Q: The target is DNA protection during starvation protein 1, from Bacillota: MEKLIEQLNAYMANLAVLHRKLQNYHWNVTGPQFFTLHAKLEEYYTHVNEGIDVVAEEILKLQGEPLGTMASYLKIATLKEAENKKISADAVVKSVIADFTTMKKQICDIKAAADAANVYEVSTMADDFIAEYSKAIWMLRQSQE

The starting design is a 63-residue minibinder: SMTREEKKRLLRRFLEQMDEAADREDAETFRRVLKELFETFKDDPQAMELSAEVEREMWREAQ

Predicted structure:
């Protein structure tokens, strides 16, 4: 249980960095195709932000302590922040696909740990995240074609 | 030309078609509609604002 809580906090730290990163991209994306990606990035960062609370509440149900400061998140997160500058739509799409793929792998590992511990609610939460990442990655890949 | 509300309705129709294509993993339809959306609005100065408004409305309605 303690290890699962540690994994959940690490995942939440990455969600927090990803939330800021997606919103940074939303402000800074450029190029001729930017307007649909601009709107989609808002949907993505909104869903990621909601996901932070969902994860924190599962940690509390497991009687863990959710991390709640940006300093804590940056200390343990593995995702890299976006730079404070304009970025092309193509570069954003590549970056977001890579990050969603990393997040999908991380939550799949959490699902496996939750299943092994018979923690049904965390396994169900993980399924929801996995489905969202899979659909978003698919859609972003179509936009590259 | 189109009013602001007419543009929003057209954007919404395109986005709904893309979402339906994504649900059935219809890549050809998804890409075709995405291209049509871009060609229709690529030179419209309101495209960024209106696209964001429509996506936000659709997301809230799905809640």
């Amino acid at each position: 249980m303690e290890k699962l809580i540690e994994q959940l906090n690490a995942y939440m730290a990455n969600l927090a960095v990803l939330h800021r990163k997606l919103q940074n991209y939303h402000w800074n994306v450029t190029g001729p195709q930017f307007f649909t990606l601009h709107a989609k990035l808002e949907e993505y960062y909104t869903h990621v932000n909601e996901g932070i609370d969902v994860v924190a509440e599962e940690i509390l149900k497991l009687q863990g302590e959710p991390l709640g400061t940006m300093a804590s998140y940056l200390k343990i997160a593995t995702l890299k922040e976006a730079e404070n500058k304009k970025i092309s739509a193509d570069a954003v799409v590549k970056s977001v696909i890579a990050d969603f793929t990393t997040m999908k792998k991380q939550i799949c590992d959490i699902k496996a740990a939750a299943d092994a511990a018979n923690v049904y609610e965390v396994s169900t939460m993980a399924d929801d995240f996995i489905a969202e990442y899979s659909k978003a990655i698919w859609m972003l890949r179509q936009s590259q074609e | 030309s189109m009013t602001r509300e007419e543009k929003k309705r057209l954007l919404r129709r395109f986005l709904e078609q893309m979402d339906e294509a994504a649900d059935r993993e219809d890549a050809e339809t998804f890409r075709r509609v995405l291209k049509e959306l871009f060609e229709t609005f690529k030179d419209d100065p309101q495209a960024m604002e209106l696209s964001a408004e429509v996506e936000r409305e659709m997301w809230r309605e799905a809640q």

How does it sit?

A: Its three helices cover two mostly helical patches. The first two grip the target's W138 and M139, with salt bridges to K135 alongside. The second and third surround the target's F35, and the third continues past A39 and E42 to T46. All structures and outcomes here come from computation rather than measurement.

Q: Take R31K, F38W and E55L together. In helix 2, R31 hydrogen-bonds to the target's Q142 and touches E145, while F38 meets Q33. In helix 3, E55 lies against the target's A39, near E43. Would this candidate bind more strongly or more weakly?

A: More strongly, the prediction says, and it becomes the current lead. K31 trades the hydrogen bond for a salt bridge with the target's E145, W38 also reaches F35, and L55 rests against A39 and K40. Removing a negative charge near the target's E43 may help, but no edit can be credited alone.

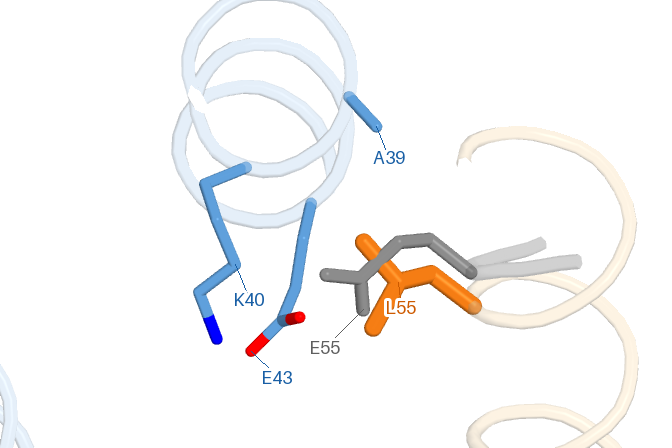
E55L beside the target's A39, K40 and E43, with the old side chain gray, the new one orange and target residues blue. Here and below, any dashes link polar atoms that lie close in one sampled model; the text goes by what most predictions agree on, which may be fewer bonds.

Q: In the current lead, helix 3's W59 touches the target's T46, H47 and E50. Does W59Y weaken binding?

A: No, predicted binding is stronger, and this candidate takes the lead. Tyrosine keeps the target's H47 and E50 and adds a hydrogen bond to E50. An aromatic ring tipped with a hydroxyl probably suits this polar patch.

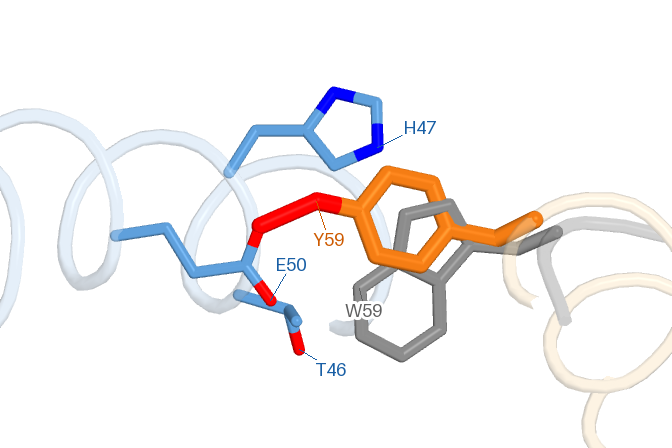
W59Y with the target's T46, H47 and E50.

Q: Helix 1's A22 nestles against the target's K135, W138 and M139, helix 2's L34 meets S143, and Y59 bonds to E50. Which way does affinity move with A22V, L34K and Y59W?

A: Sharply downward in the prediction, with no reliable placement of the binder. Valine may crowd a tight spot, lysine puts charge on a greasy position, and tryptophan gives up the hydroxyl. Their shares cannot be separated.

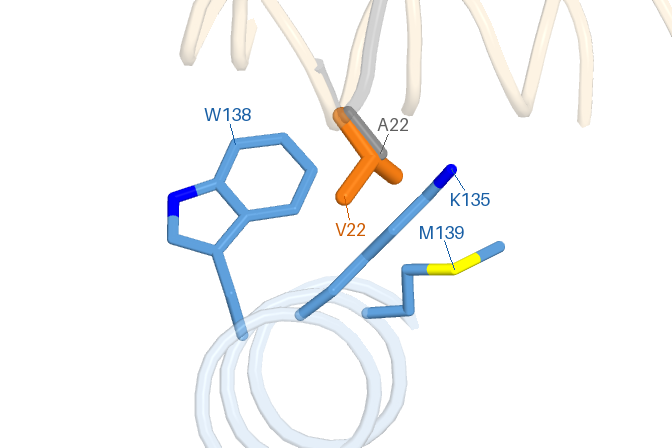
A22V laid onto the earlier design's pose, with the target's K135, W138 and M139.

Q: Does A22P with K31H beat the current lead's affinity? These replace the alanine against the target's W138 and the lysine paired with E145.

A: No, computed affinity is far poorer, and the binding arrangement is uncertain. Proline tends to disrupt helices, and histidine is shorter than lysine and mostly uncharged, so either could be responsible.

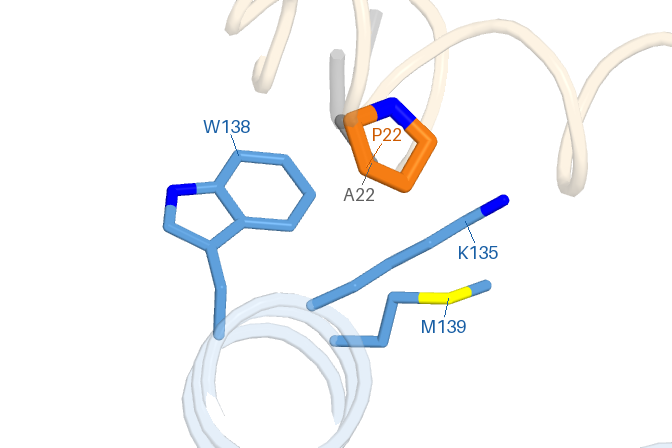
A22P with the target's K135, W138 and M139.

Q: The binder's loop residue E25 and helix 2's A27 both touch the target's W138. Is binding worse or better with E25P and A27Y?

A: Much worse, as modelled, and no dependable pose emerges. Proline may constrain the turn, or tyrosine may be too bulky beside the target's tryptophan.

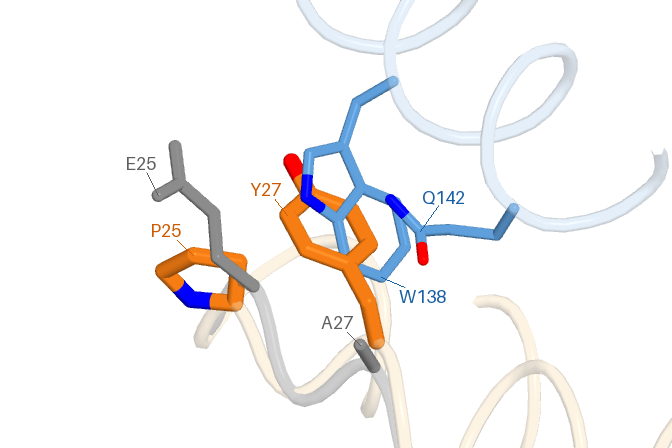
A27Y and E25P laid onto the earlier design's pose, with the target's W138 and Q142.

Q: Helix 3's M48 leans on the target's F34 and H38. Would M48K make a stronger or a weaker candidate?

A: Neither; predicted binding is about equivalent, and the lead keeps methionine. Lysine touches the same residues, its long hydrocarbon stem presumably standing in for methionine's.

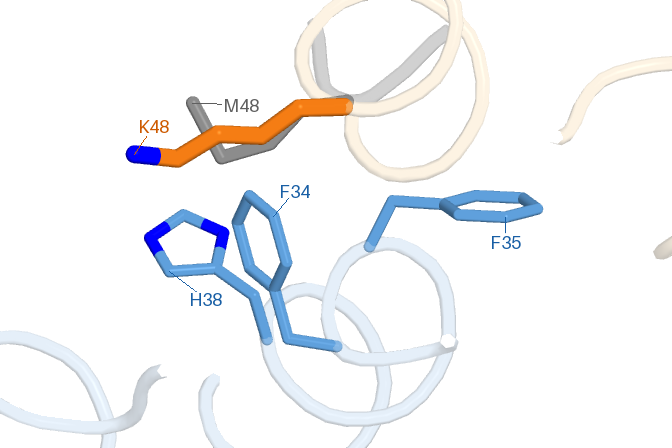
M48K with the target's F34, F35 and H38.

Q: Helix 2's F41 sits against the target's F35. Does F41H make this a weaker binder?

A: Yes, it is predicted to be weaker. Histidine only grazes the target's F35, and the binder's L55 loses touch with K40. A smaller, more polar ring likely covers that phenylalanine less well.

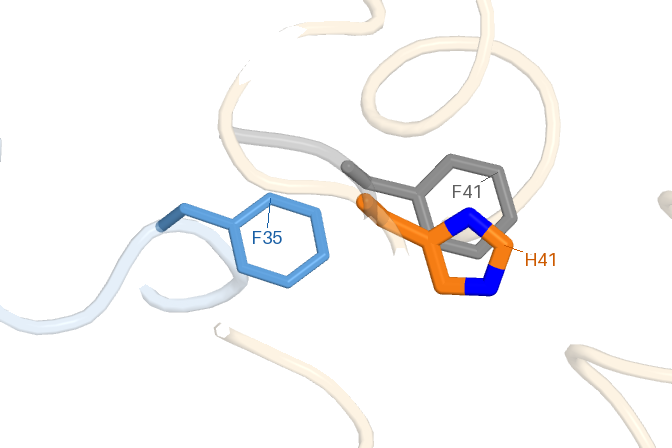
F41H with the target's F35.

Q: Helix 2's F30 contacts the target's W138, M139 and Q142, and L55 contacts A39 and K40. Where does affinity go with F30M and L55I?

A: Far downward, by computation. Both keep their partners, and I55 adds the target's E43, though the binder's A22 loses M139. These contacts hardly explain so large a drop. Losing a flat ring or putting a beta-branched residue in a helix could contribute.

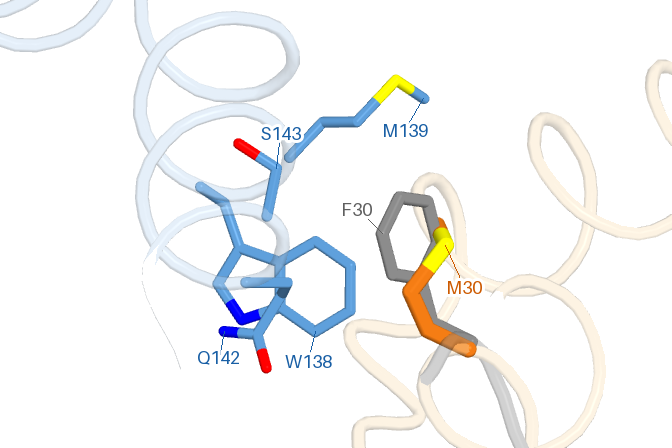
F30M with the target's W138, M139, Q142 and S143.

Q: K31 forms a salt bridge with the target's E145. Does K31E improve on the current lead's affinity?

A: No, expected affinity is far poorer, with no trustworthy pose. The edit turns an opposite-charge pair into a like-charge pair, so repulsion from the target's E145 is the likely cause.

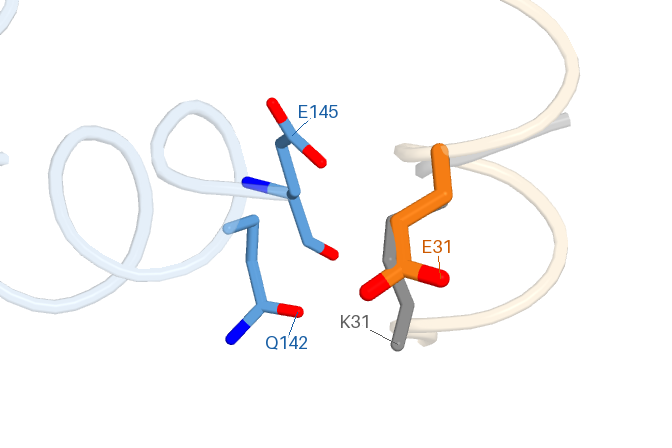
K31E with the target's Q142 and E145.

Q: E25 and A27 flank the target's W138, and helix 3's R56 pairs with E42. Is binding worse or better with E25L, A27G and R56W?

A: Far worse in the prediction, which cannot place the binder convincingly. Glycine may loosen the helix, leucine makes the loop greasier, and tryptophan cannot form the salt bridge. Any of these could matter.

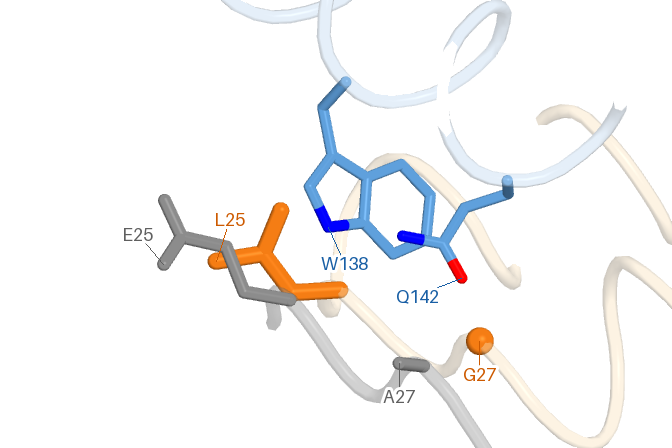
A27G and E25L with the target's W138 and Q142.

Q: Helix 1's R9 has no consistent target contact, and helix 3's A52 just brushes the target's A39 and E42. Would R9A with A52L be a stronger or a weaker candidate?

A: Stronger, as predicted, and both edits enter the current lead. L52 settles against the target's H38, A39 and E42, while A9 makes no lasting contact. Leucine filling spare room is the plausible explanation, although it is not separated from R9A.

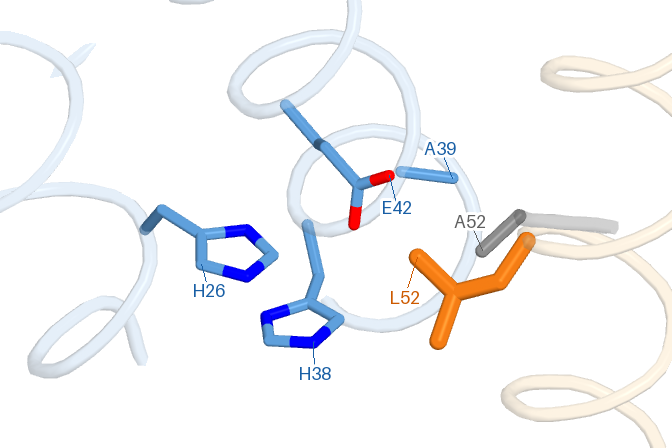
A52L with the target's H26, H38, A39 and E42.

Q: Does A22T alone weaken binding? The alanine still touches the target's K135, W138 and M139.

A: Yes, modelled binding is much weaker. Threonine loses the target's M139, the binder's D19 loses its salt bridge to K135, and L55 loses K40. Even a modest branch here seems to disturb the wider fit.

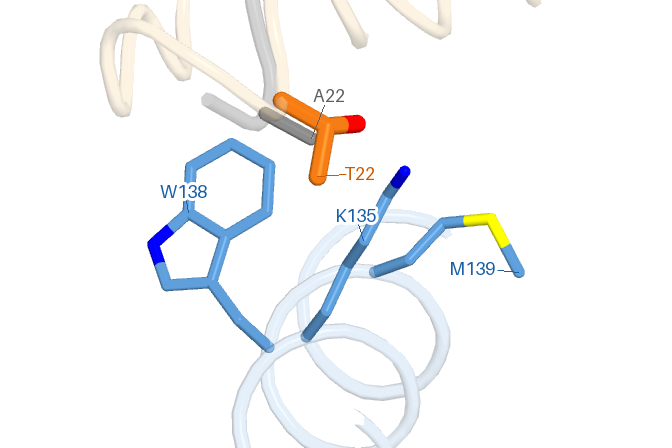
A22T with the target's K135, W138 and M139.

Q: And which direction does affinity move with A22W, replacing that same alanine?

A: Steeply downward in the prediction, leaving no credible pose. As with threonine, the likely trouble is lack of room where the helices approach each other.

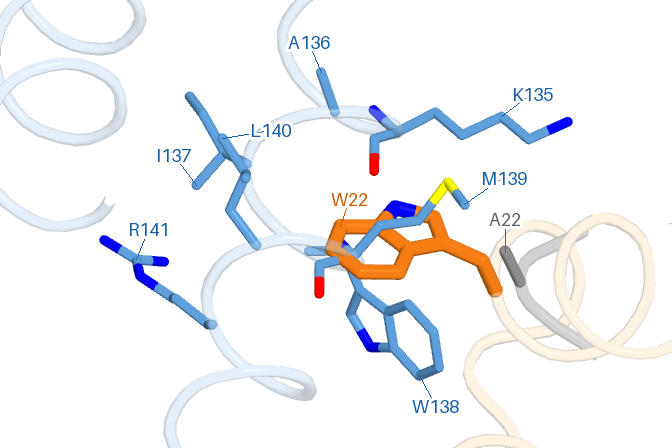
A22W laid onto the earlier design's pose, with the target's K135 through R141.

Q: Consider A22F, K31R and L34T, changing the residues against the target's W138, E145 and S143 respectively. Is affinity better than the current lead's?

A: No, predicted affinity is far poorer, and the binder shifts. F22 meets the target's K40, K135, A136 and M139. R31 hydrogen-bonds to the backbone of Q142, and T34 to T36. The binder's L11 and M18 gain contacts, but D19 loses its salt bridge and F30 leaves the target's W138 and Q142. The new contacts apparently cannot replace the original grip.

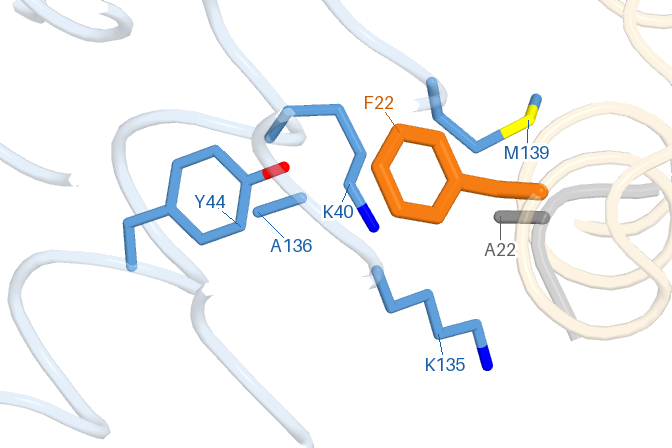
A22F with the old binder laid onto the new pose, showing the target's K40, Y44, K135, A136 and M139.

Q: L52 lies against the target's H38, A39 and E42. Is binding worse or better with L52F?

A: Much worse, by prediction. Phenylalanine keeps the target's A39 and E42 but swaps H38 for H26. The space seems to fit leucine better than a larger, rigid ring.

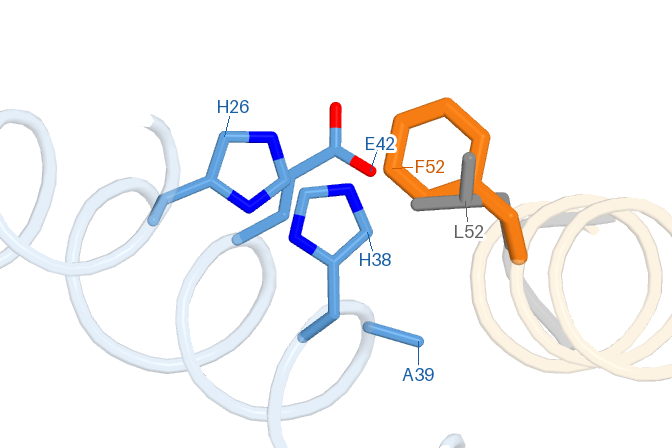
L52F with the target's H26, H38, A39 and E42.

Q: Helix 1's D19 pairs with the target's K135. Y59 now touches E43, T46 and H47 and hydrogen-bonds to E50. Would D19M with Y59F be stronger or weaker?

A: Far weaker in the modelling, with no well-defined pose. The edits remove the charge and the hydroxyl behind polar links at opposite ends of the interface, and either loss might be decisive.

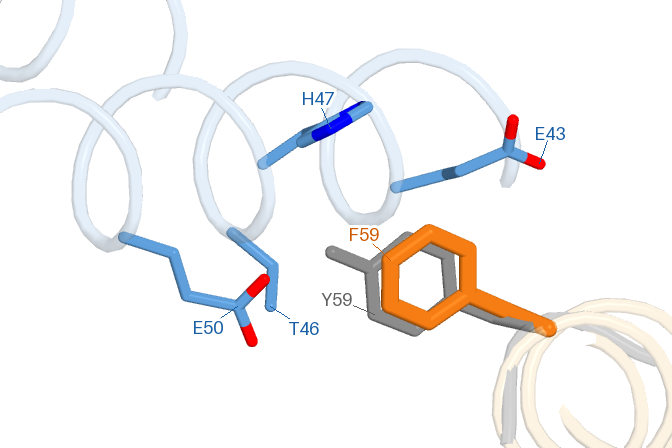
Y59F laid onto the earlier design's pose, with the target's E43, T46, H47 and E50.

Q: L34 rests on the target's S143. Does L34T alone weaken binding?

A: Yes, computed binding is far weaker. Threonine holds no steady contact with the target, and the binder's L55 loses K40. It is probably too short and polar to fill leucine's place, and it suits a helix less well.

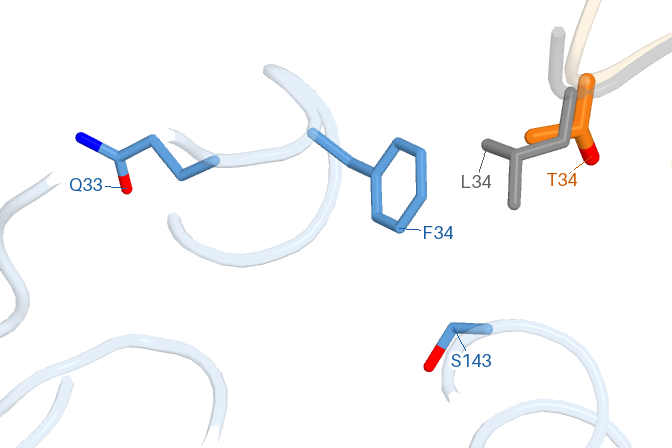
L34T with the target's Q33, F34 and S143.

Q: Which design comes out best overall?

A: The one carrying R9A, R31K, F38W, A52L, E55L and W59Y. Its predicted binding is far better than the start's, with a confidently modelled interface: SMTREEKKALLRRFLEQMDEAADREDAETFKRVLKELWETFKDDPQAMELSLEVLREMYREAQ

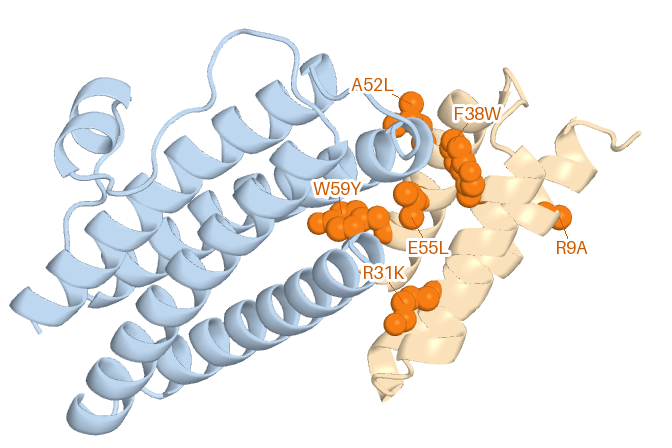
The whole final complex, with the target pale blue, the binder pale orange and side chains that differ from the start as orange spheres.

Q: What does this target want from a binder?

A: The predictions favor a closely fitted hydrophobic center edged with matching polar groups. Against the target's W138 and M139, they favor a tiny alanine at binder position 22. Neighboring A27 and F30 also belong to the best design, though neither is changed alone. The binder's L37, W38 and F41 surround the target's F35, with phenylalanine preferred to histidine at 41. Leucines at binder positions 34, 52 and 55 cover the target's S143 and the area around A39, while position 48 accepts methionine or lysine.

At the edges, the favored design pairs its D19 and D23 with the target's K135, K31 with E145, R56 with E42, and Y59's hydroxyl with E50. The predictions argue against anything bulkier at binder position 22, a negative charge at 31, threonine at 34 and phenylalanine at 52.